A lone phenylalanine lies among the aliphatic side chains and lysines of a mostly helical site on the target, a TerB family tellurite resistance protein from an Anaerolineales bacterium. A 68-residue minibinder meets this site mainly through its second and third helices. All structures and binding effects described here are computed, and none is measured.

Target sequence: MKNPTVVRVTTLSVLTSLVDGQATADELDIMSREISSVFGVAEEEVRGFAQKLTDVYQKKNIAANPVALVKQGQSALGALSGRDRTKTMEIARKVANSGGLEVSEATFLDNLAQYVSRYRR

Starting binder sequence: MSEEEIEEEVEELLEEFRELAKKLPDEQQLDFIDDFISVIIEIDGENSIASFKEALEDAIELLEFLVS

The predicted pose of the binder on its target:
Amino acid sequence: MKNPTVVRVTTLSVLTSLVDGQATADELDIMSREISSVFGVAEEEVRGFAQKLTDVYQKKNIAANPVALVKQGQSALGALSGRDRTKTMEIARKVANSGGLEVSEATFLDNLAQYVSRYRR
Amino acid sequence: MSEEEIEEEVEELLEEFRELAKKLPDEQQLDFIDDFISVIIEIDGENSIASFKEALEDAIELLEFLVS
Repeated sequence: MKNPTVVRVTTLSVLTSLVDGQATADELDIMSREISSVFGVAEEEVRGFAQKLTDVYQKKNIAANPVALVKQGQSALGALSGRDRTKTMEIARKVANSGGLEVSEATFLDNLAQYVSRYRR
Repeated sequence: MSEEEIEEEVEELLEEFRELAKKLPDEQQLDFIDDFISVIIEIDGENSIASFKEALEDAIELLEFLVS
């Protein structure tokens, strides 16, 4: 995966899917298709990277550390343009909604939305 | 297992990391990997050479994807 923007966008969707401790197959499918469609990267390339990130984060049990989730999410968003941050947040909300939005996912996304609002315009 | 053996393994992993990082398309990708390592170390909660070795191994796996 050589596209720096897609790396960050995919990372945010993966973090969102892991907030509750386990990513679902539906979440992986949605993020892979949406990121491919919005950013013009092969879906299988997005899926491969998303799966590798998921495996590494689950090995480290990142869901048990909400501060780490938020810090990693802020890092992923930090180098994106405002337009790409907006697209990234929209995709992450689609991922969160795929299995029904849970309180932990909503809280995670709200924290990141506050971060993104500091860089409006 | 001795700290000296872990330090030697870490030096080998750092050499591998540097070689892979040269293949990255830009400095923003390297910054992403550095932030990843920092977060993984924070999750572990230990400030040990063994914890750093594990984070570095995970970062190398991601680097291999980023440069492929």

Each step mutates the parent sequence, meaning the best binder design up to that point.

## Step 1: Q29L/F65Y

Binder Q29, in helix 2, rests against target P4 and V7. Binder F65, in helix 3, lies on target F49 and K52 and shares a backbone hydrogen bond with M1. With Q29L/F65Y, predicted affinity is far lower. No reliable bound structure emerges, and this step cannot separate the loss of the amide from the addition of a ring hydroxyl.

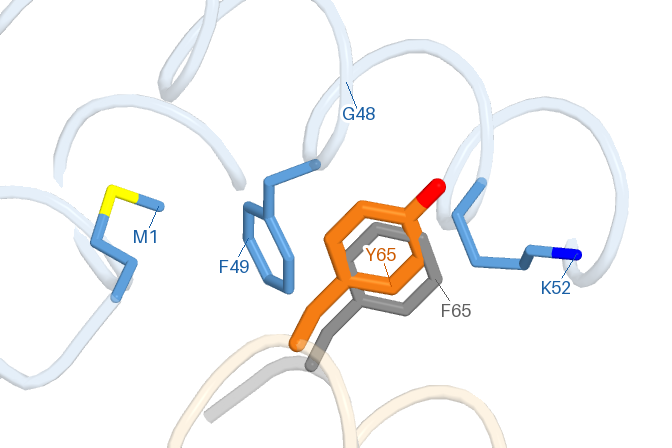
F65Y is shown near target M1, G48, F49 and K52, with the old side chain gray, the new one orange and target residues blue. Here and below, any dashes link polar atoms that lie close in one sampled model; the discussion ignores those that don't recur across predictions.

## Step 2: F32Q/D35N

In helix 2, binder F32 covers target V7, R8 and T11, while D35 hydrogen-bonds to target S75. The double mutant is expected to be a much weaker binder, and its placement on the target is uncertain. Trading a broad ring for a polar amide plausibly costs nonpolar packing, although neither mutation is isolated here.

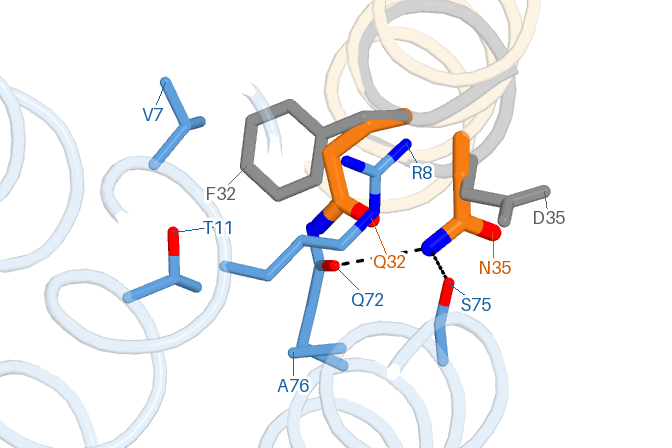
F32Q/D35N is shown with target V7, R8, T11, Q72, S75 and A76.

## Step 3: D26P

Binder D26 sits in the loop before helix 2 and only grazes target P4. D26P is predicted to be severely damaging, leaving no well-defined complex. So marginal a contact does not explain the result. Proline may instead restrict the loop backbone in a way that misdirects the following helix.

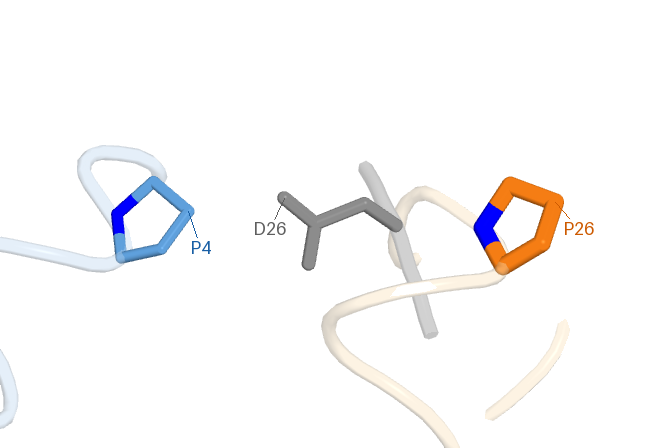
D26P is shown beside target P4, with the variant laid onto the earlier design's pose.

## Step 4: Q29L

Q29L now appears alone, replacing the binder glutamine that touches target P4 and V7. The variant is a far poorer predicted binder and cannot be placed reliably. Leucine would seem to suit these nonpolar neighbors, so the contacts offer no explanation. In this parent sequence, Q29L suffices for a loss like that of step 1, which leaves the effect of F65Y unknown.

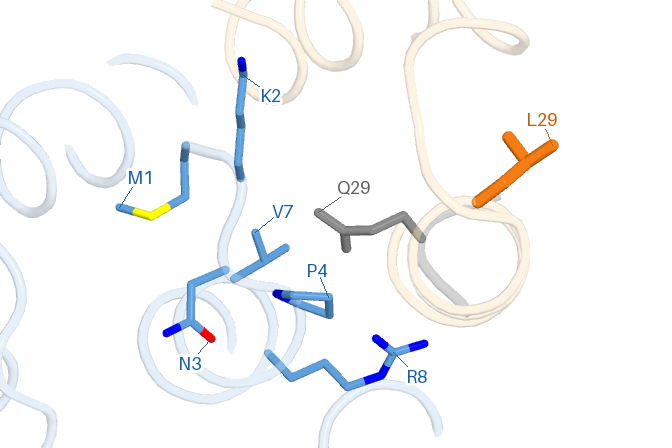
Q29L is overlaid on the earlier design's pose, near target M1, K2, N3, P4, V7 and R8.

## Step 5: E42R

Binder E42, late in helix 2, forms a salt bridge with target K71. Predicted affinity is lower when E42R reverses the charge. The arginine hardly reaches K71, and binder Q29 loses contact with target V7. The likely cost is the exchange of an attractive pair for like charges.

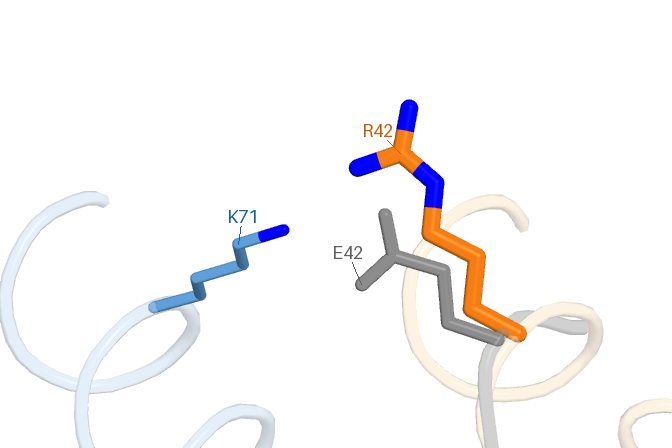
E42R is shown next to target K71.

## Step 6: D58N/L66S

In helix 3, binder D58 touches target V56 and forms salt bridges with K59 and K60, while binder L66 sits against target V7 and F49. D58N/L66S is expected to bind far more weakly, and no dependable pose is found. Lost charge pairing, lost hydrophobic bulk or both could be responsible.

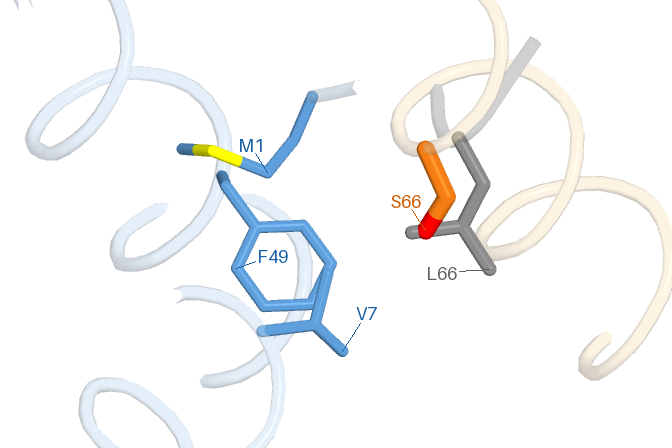
L66S is shown with target M1, V7 and F49.

## Step 7: F32H

F32H changes only the binder ring that spans target V7, R8 and T11. The mutation is predicted to be highly damaging, with no trustworthy bound arrangement. Histidine is aromatic but smaller and more polar than phenylalanine, which suggests that this patch needs a large, mostly nonpolar face.

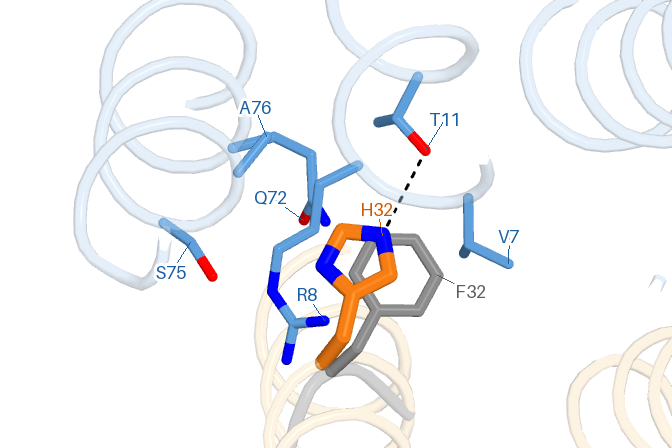
F32H is shown among target V7, R8, T11, Q72, S75 and A76.

## Step 8: I40M/E42I

The parent sequence is still the starting design, in which I40 contacts target K60 and E42 pairs with target K71. I40M/E42I gives higher predicted affinity and becomes the parent sequence.

M40 reaches target Y57 as well as K60, and I42 lies against K71, which binder V39 now also touches. Binder Q29 and I43 lose their respective contacts with target V7 and N65. The longer methionine and nonpolar packing along the lysine's hydrocarbon stem may together outweigh the lost salt bridge, but neither mutation can be credited alone.

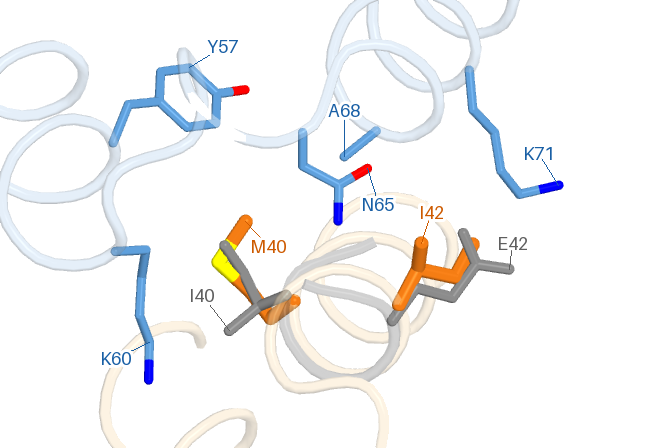
I40M/E42I is shown with target Y57, K60, N65, A68 and K71.

## Step 9: D35N

D35N removes the charge from the binder residue that hydrogen-bonds to target S75. It is predicted to be tolerated, with essentially no change, and is not carried forward. N35 keeps the hydrogen bond, so the serine apparently needs only a polar partner. This points to F32Q as the likelier cause of the loss in step 2.

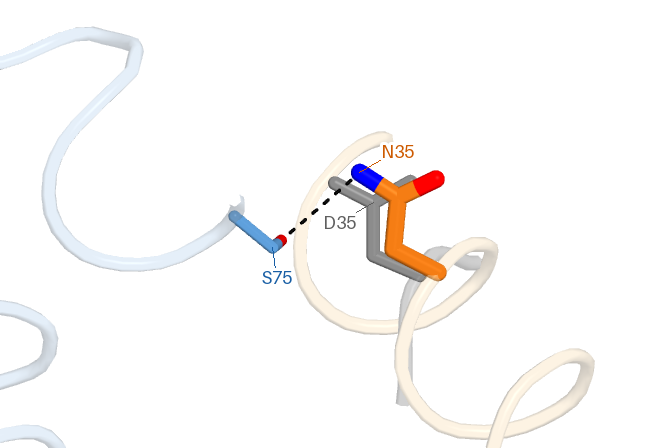
D35N is shown beside target S75.

## Step 10: L62I

Binder L62, in helix 3, leans on target K52 and L53. The L62I variant is a better predicted binder and is adopted as the parent sequence.

I62 keeps those neighbors and adds target F49. New hydrogen bonds also form, from binder Q29 to the backbone of target M1 and K2, and between the backbones of binder S68 and target M1. Moving the side-chain branch closer to the backbone may adjust how the helix sits, helping the binder engage the target's N terminus.

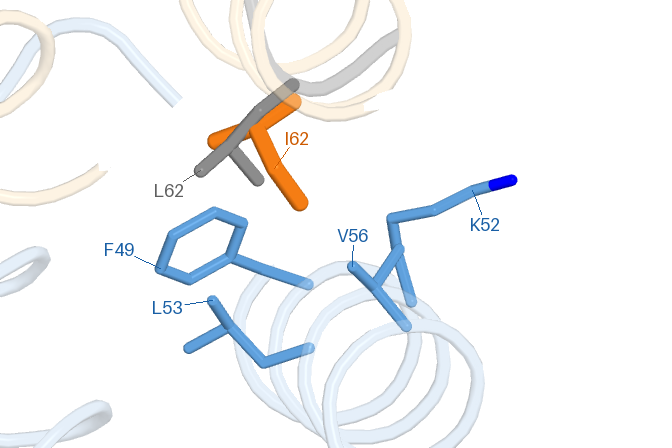
L62I is shown with target F49, K52, L53 and V56.

## Step 11: Q29L/A59G

Binder Q29 now touches target P4 and hydrogen-bonds to the backbone of M1 and K2. Binder A59, in helix 3, has no consistent target contact. Q29L/A59G is predicted to be advantageous, and both mutations enter the parent sequence.

L29 nestles against target K2, P4 and V7. Binder F32 gains target F49, and binder F36 and E61 gain target V56. In exchange, binder I62 leaves target F49, binder L66 leaves target V7, and the backbone bond from binder F65 to target M1 disappears.

The contrast with step 4 shows that the effect of Q29L depends on its surroundings. A59G, the mutations retained earlier or both may let the helices settle so that leucine fits.

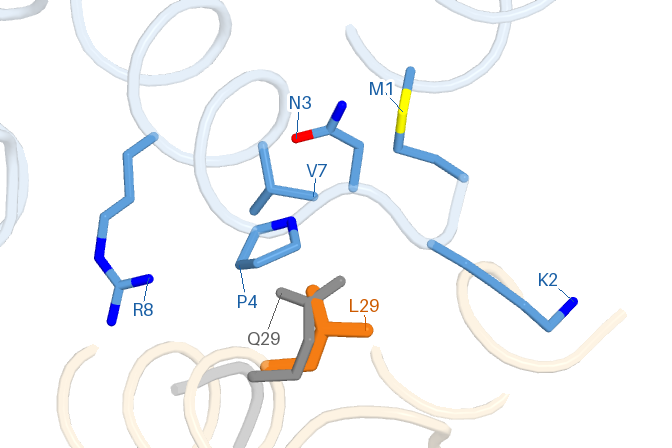
Q29L is shown with target M1, K2, N3, P4, V7 and R8.

## Step 12: D58N/L66T

Binder D58 still touches target V56 and pairs with K59 and K60. Binder L66 contacts target M1 and F49, with a backbone hydrogen bond to K2. Predicted affinity is far lower for D58N/L66T, and the complex is poorly defined. Threonine is small, polar and a modest helix former, so it may replace leucine badly, but as in step 6 the missing charge at 58 could also be responsible.

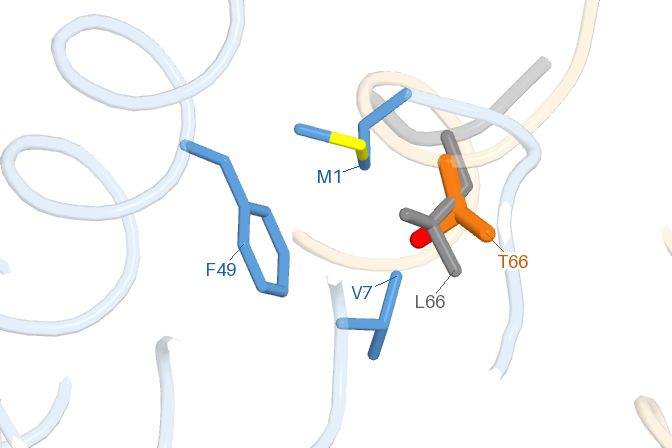
L66T is laid onto the earlier design's pose, beside target M1, V7 and F49.

## Step 13: F32I/V67W

Binder F32 bridges target V7, R8, T11 and F49, whereas V67 merely brushes target K2. F32I/V67W makes a much poorer predicted binder. I32 touches target P4, V7 and R8 but misses T11 and F49, W67 rests on K2, and binder L29 loses target V7. The shorter reach of isoleucine is a plausible cause, although the bulky tryptophan may contribute.

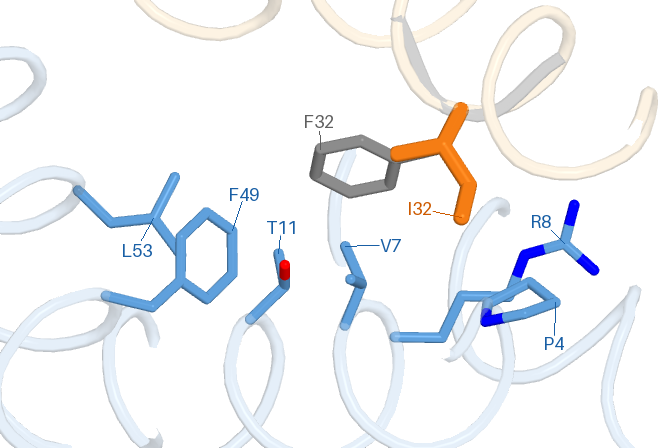
F32I is shown with target P4, V7, R8, T11, F49 and L53.

## Step 14: L29D/F65R

Binder L29 contacts target K2, P4 and V7, and binder F65 covers target G48, F49 and K52. With charges at both positions, the design is expected to be a far weaker binder.

D29 keeps P4 and forms a salt bridge with target R8, while R65 retains only F49. Binder F32 shifts away from target V7 toward S75 and A76. The new salt bridge apparently cannot compensate for the disturbed nonpolar packing, though each mutation's share is unknown.

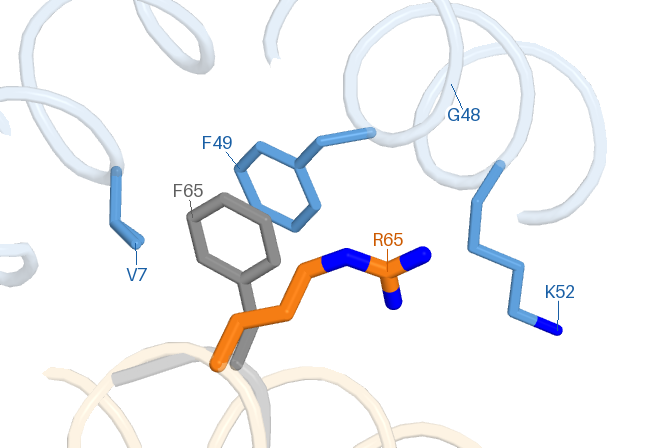
F65R is shown near target V7, G48, F49 and K52, with the old binder laid onto the new pose.

## Step 15: F32Y/V39I

F32Y adds a hydroxyl to the binder ring over target V7, R8, T11 and F49, and V39I enlarges a side chain facing target A68 and Q72. Predicted affinity is about the same, so the parent sequence stands. Y32 preserves the ring's contacts and hydrogen-bonds to T11, while I39 adds target K71. The cost of removing water from the hydroxyl may offset its new bond, or the mutations may have opposing effects.

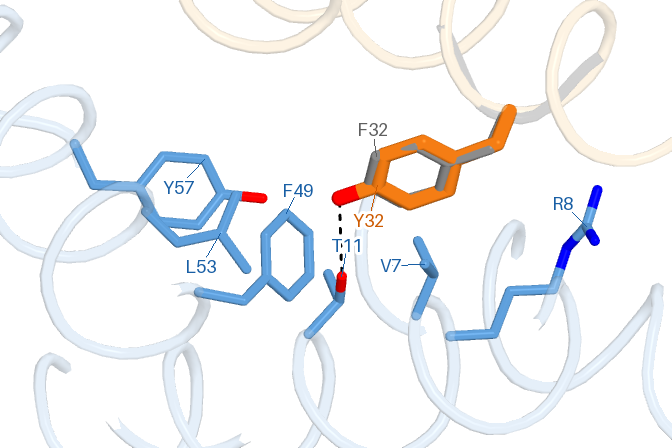
F32Y is shown with target V7, R8, T11, F49, L53 and Y57.

## Step 16: D26A/L66N

Binder D26 now rests on target P4, and binder L66 lies against target M1 and F49 while its backbone bonds to K2. D26A/L66N is predicted to be very damaging, yields no credible pose and is not retained. Asparagine probably suits the nonpolar neighbors of position 66 poorly. However, step 3 suggests that the loop is sensitive too, so either mutation could matter.

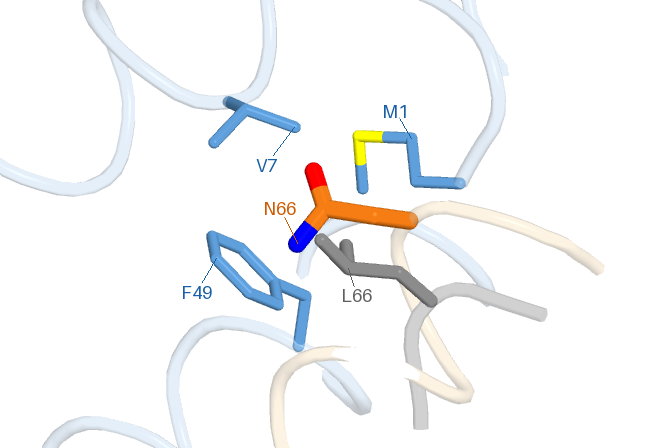
L66N is shown with target M1, V7 and F49.

## What the predictions favor

The best design comes from step 11 and carries Q29L/I40M/E42I/A59G/L62I. Its predicted affinity is far higher than that of the starting design, and its interface is modelled with confidence.

Final binder sequence: MSEEEIEEEVEELLEEFRELAKKLPDEQLLDFIDDFISVMIIIDGENSIASFKEALEDGIEILEFLVS

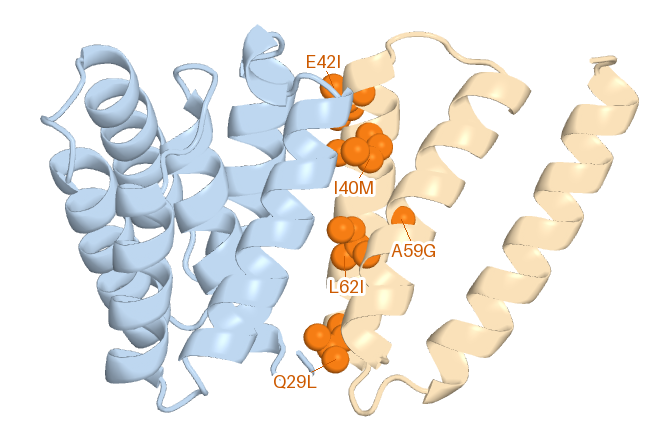
The whole final complex is shown with the target pale blue, the binder pale orange and the side chains that differ from the start as orange spheres.

The predictions favor a nonpolar surface over target P4, V7 and F49, supplied by binder L29, F32, F65 and L66. Position 32 appears to need a large aromatic ring: phenylalanine serves and tyrosine is tolerated alongside V39I, whereas variants with histidine, glutamine or isoleucine fare much worse. Leucine at 29 is favored only in the later sequence, together with G59. Nearby, isoleucine is preferred to leucine at 62, where it finally contacts target K52 and V56.

Along the lysine-rich part of the site, the favored binder combines packing with charge pairing. M40 and I42, introduced together, lie against target Y57, K60, A68 and K71, flanked by binder F36, V39 and I43. Acidic D58 and E61 pair with target K52, K59 and K60, and either aspartate or asparagine at 35 can hydrogen-bond to target S75.

The predictions argue against proline at binder position 26 and arginine at 42. They also disfavor designs with small polar residues at 66, asparagine at 58, or charges at 29 and 65, although those mutations appear only in pairs and their separate costs remain uncertain.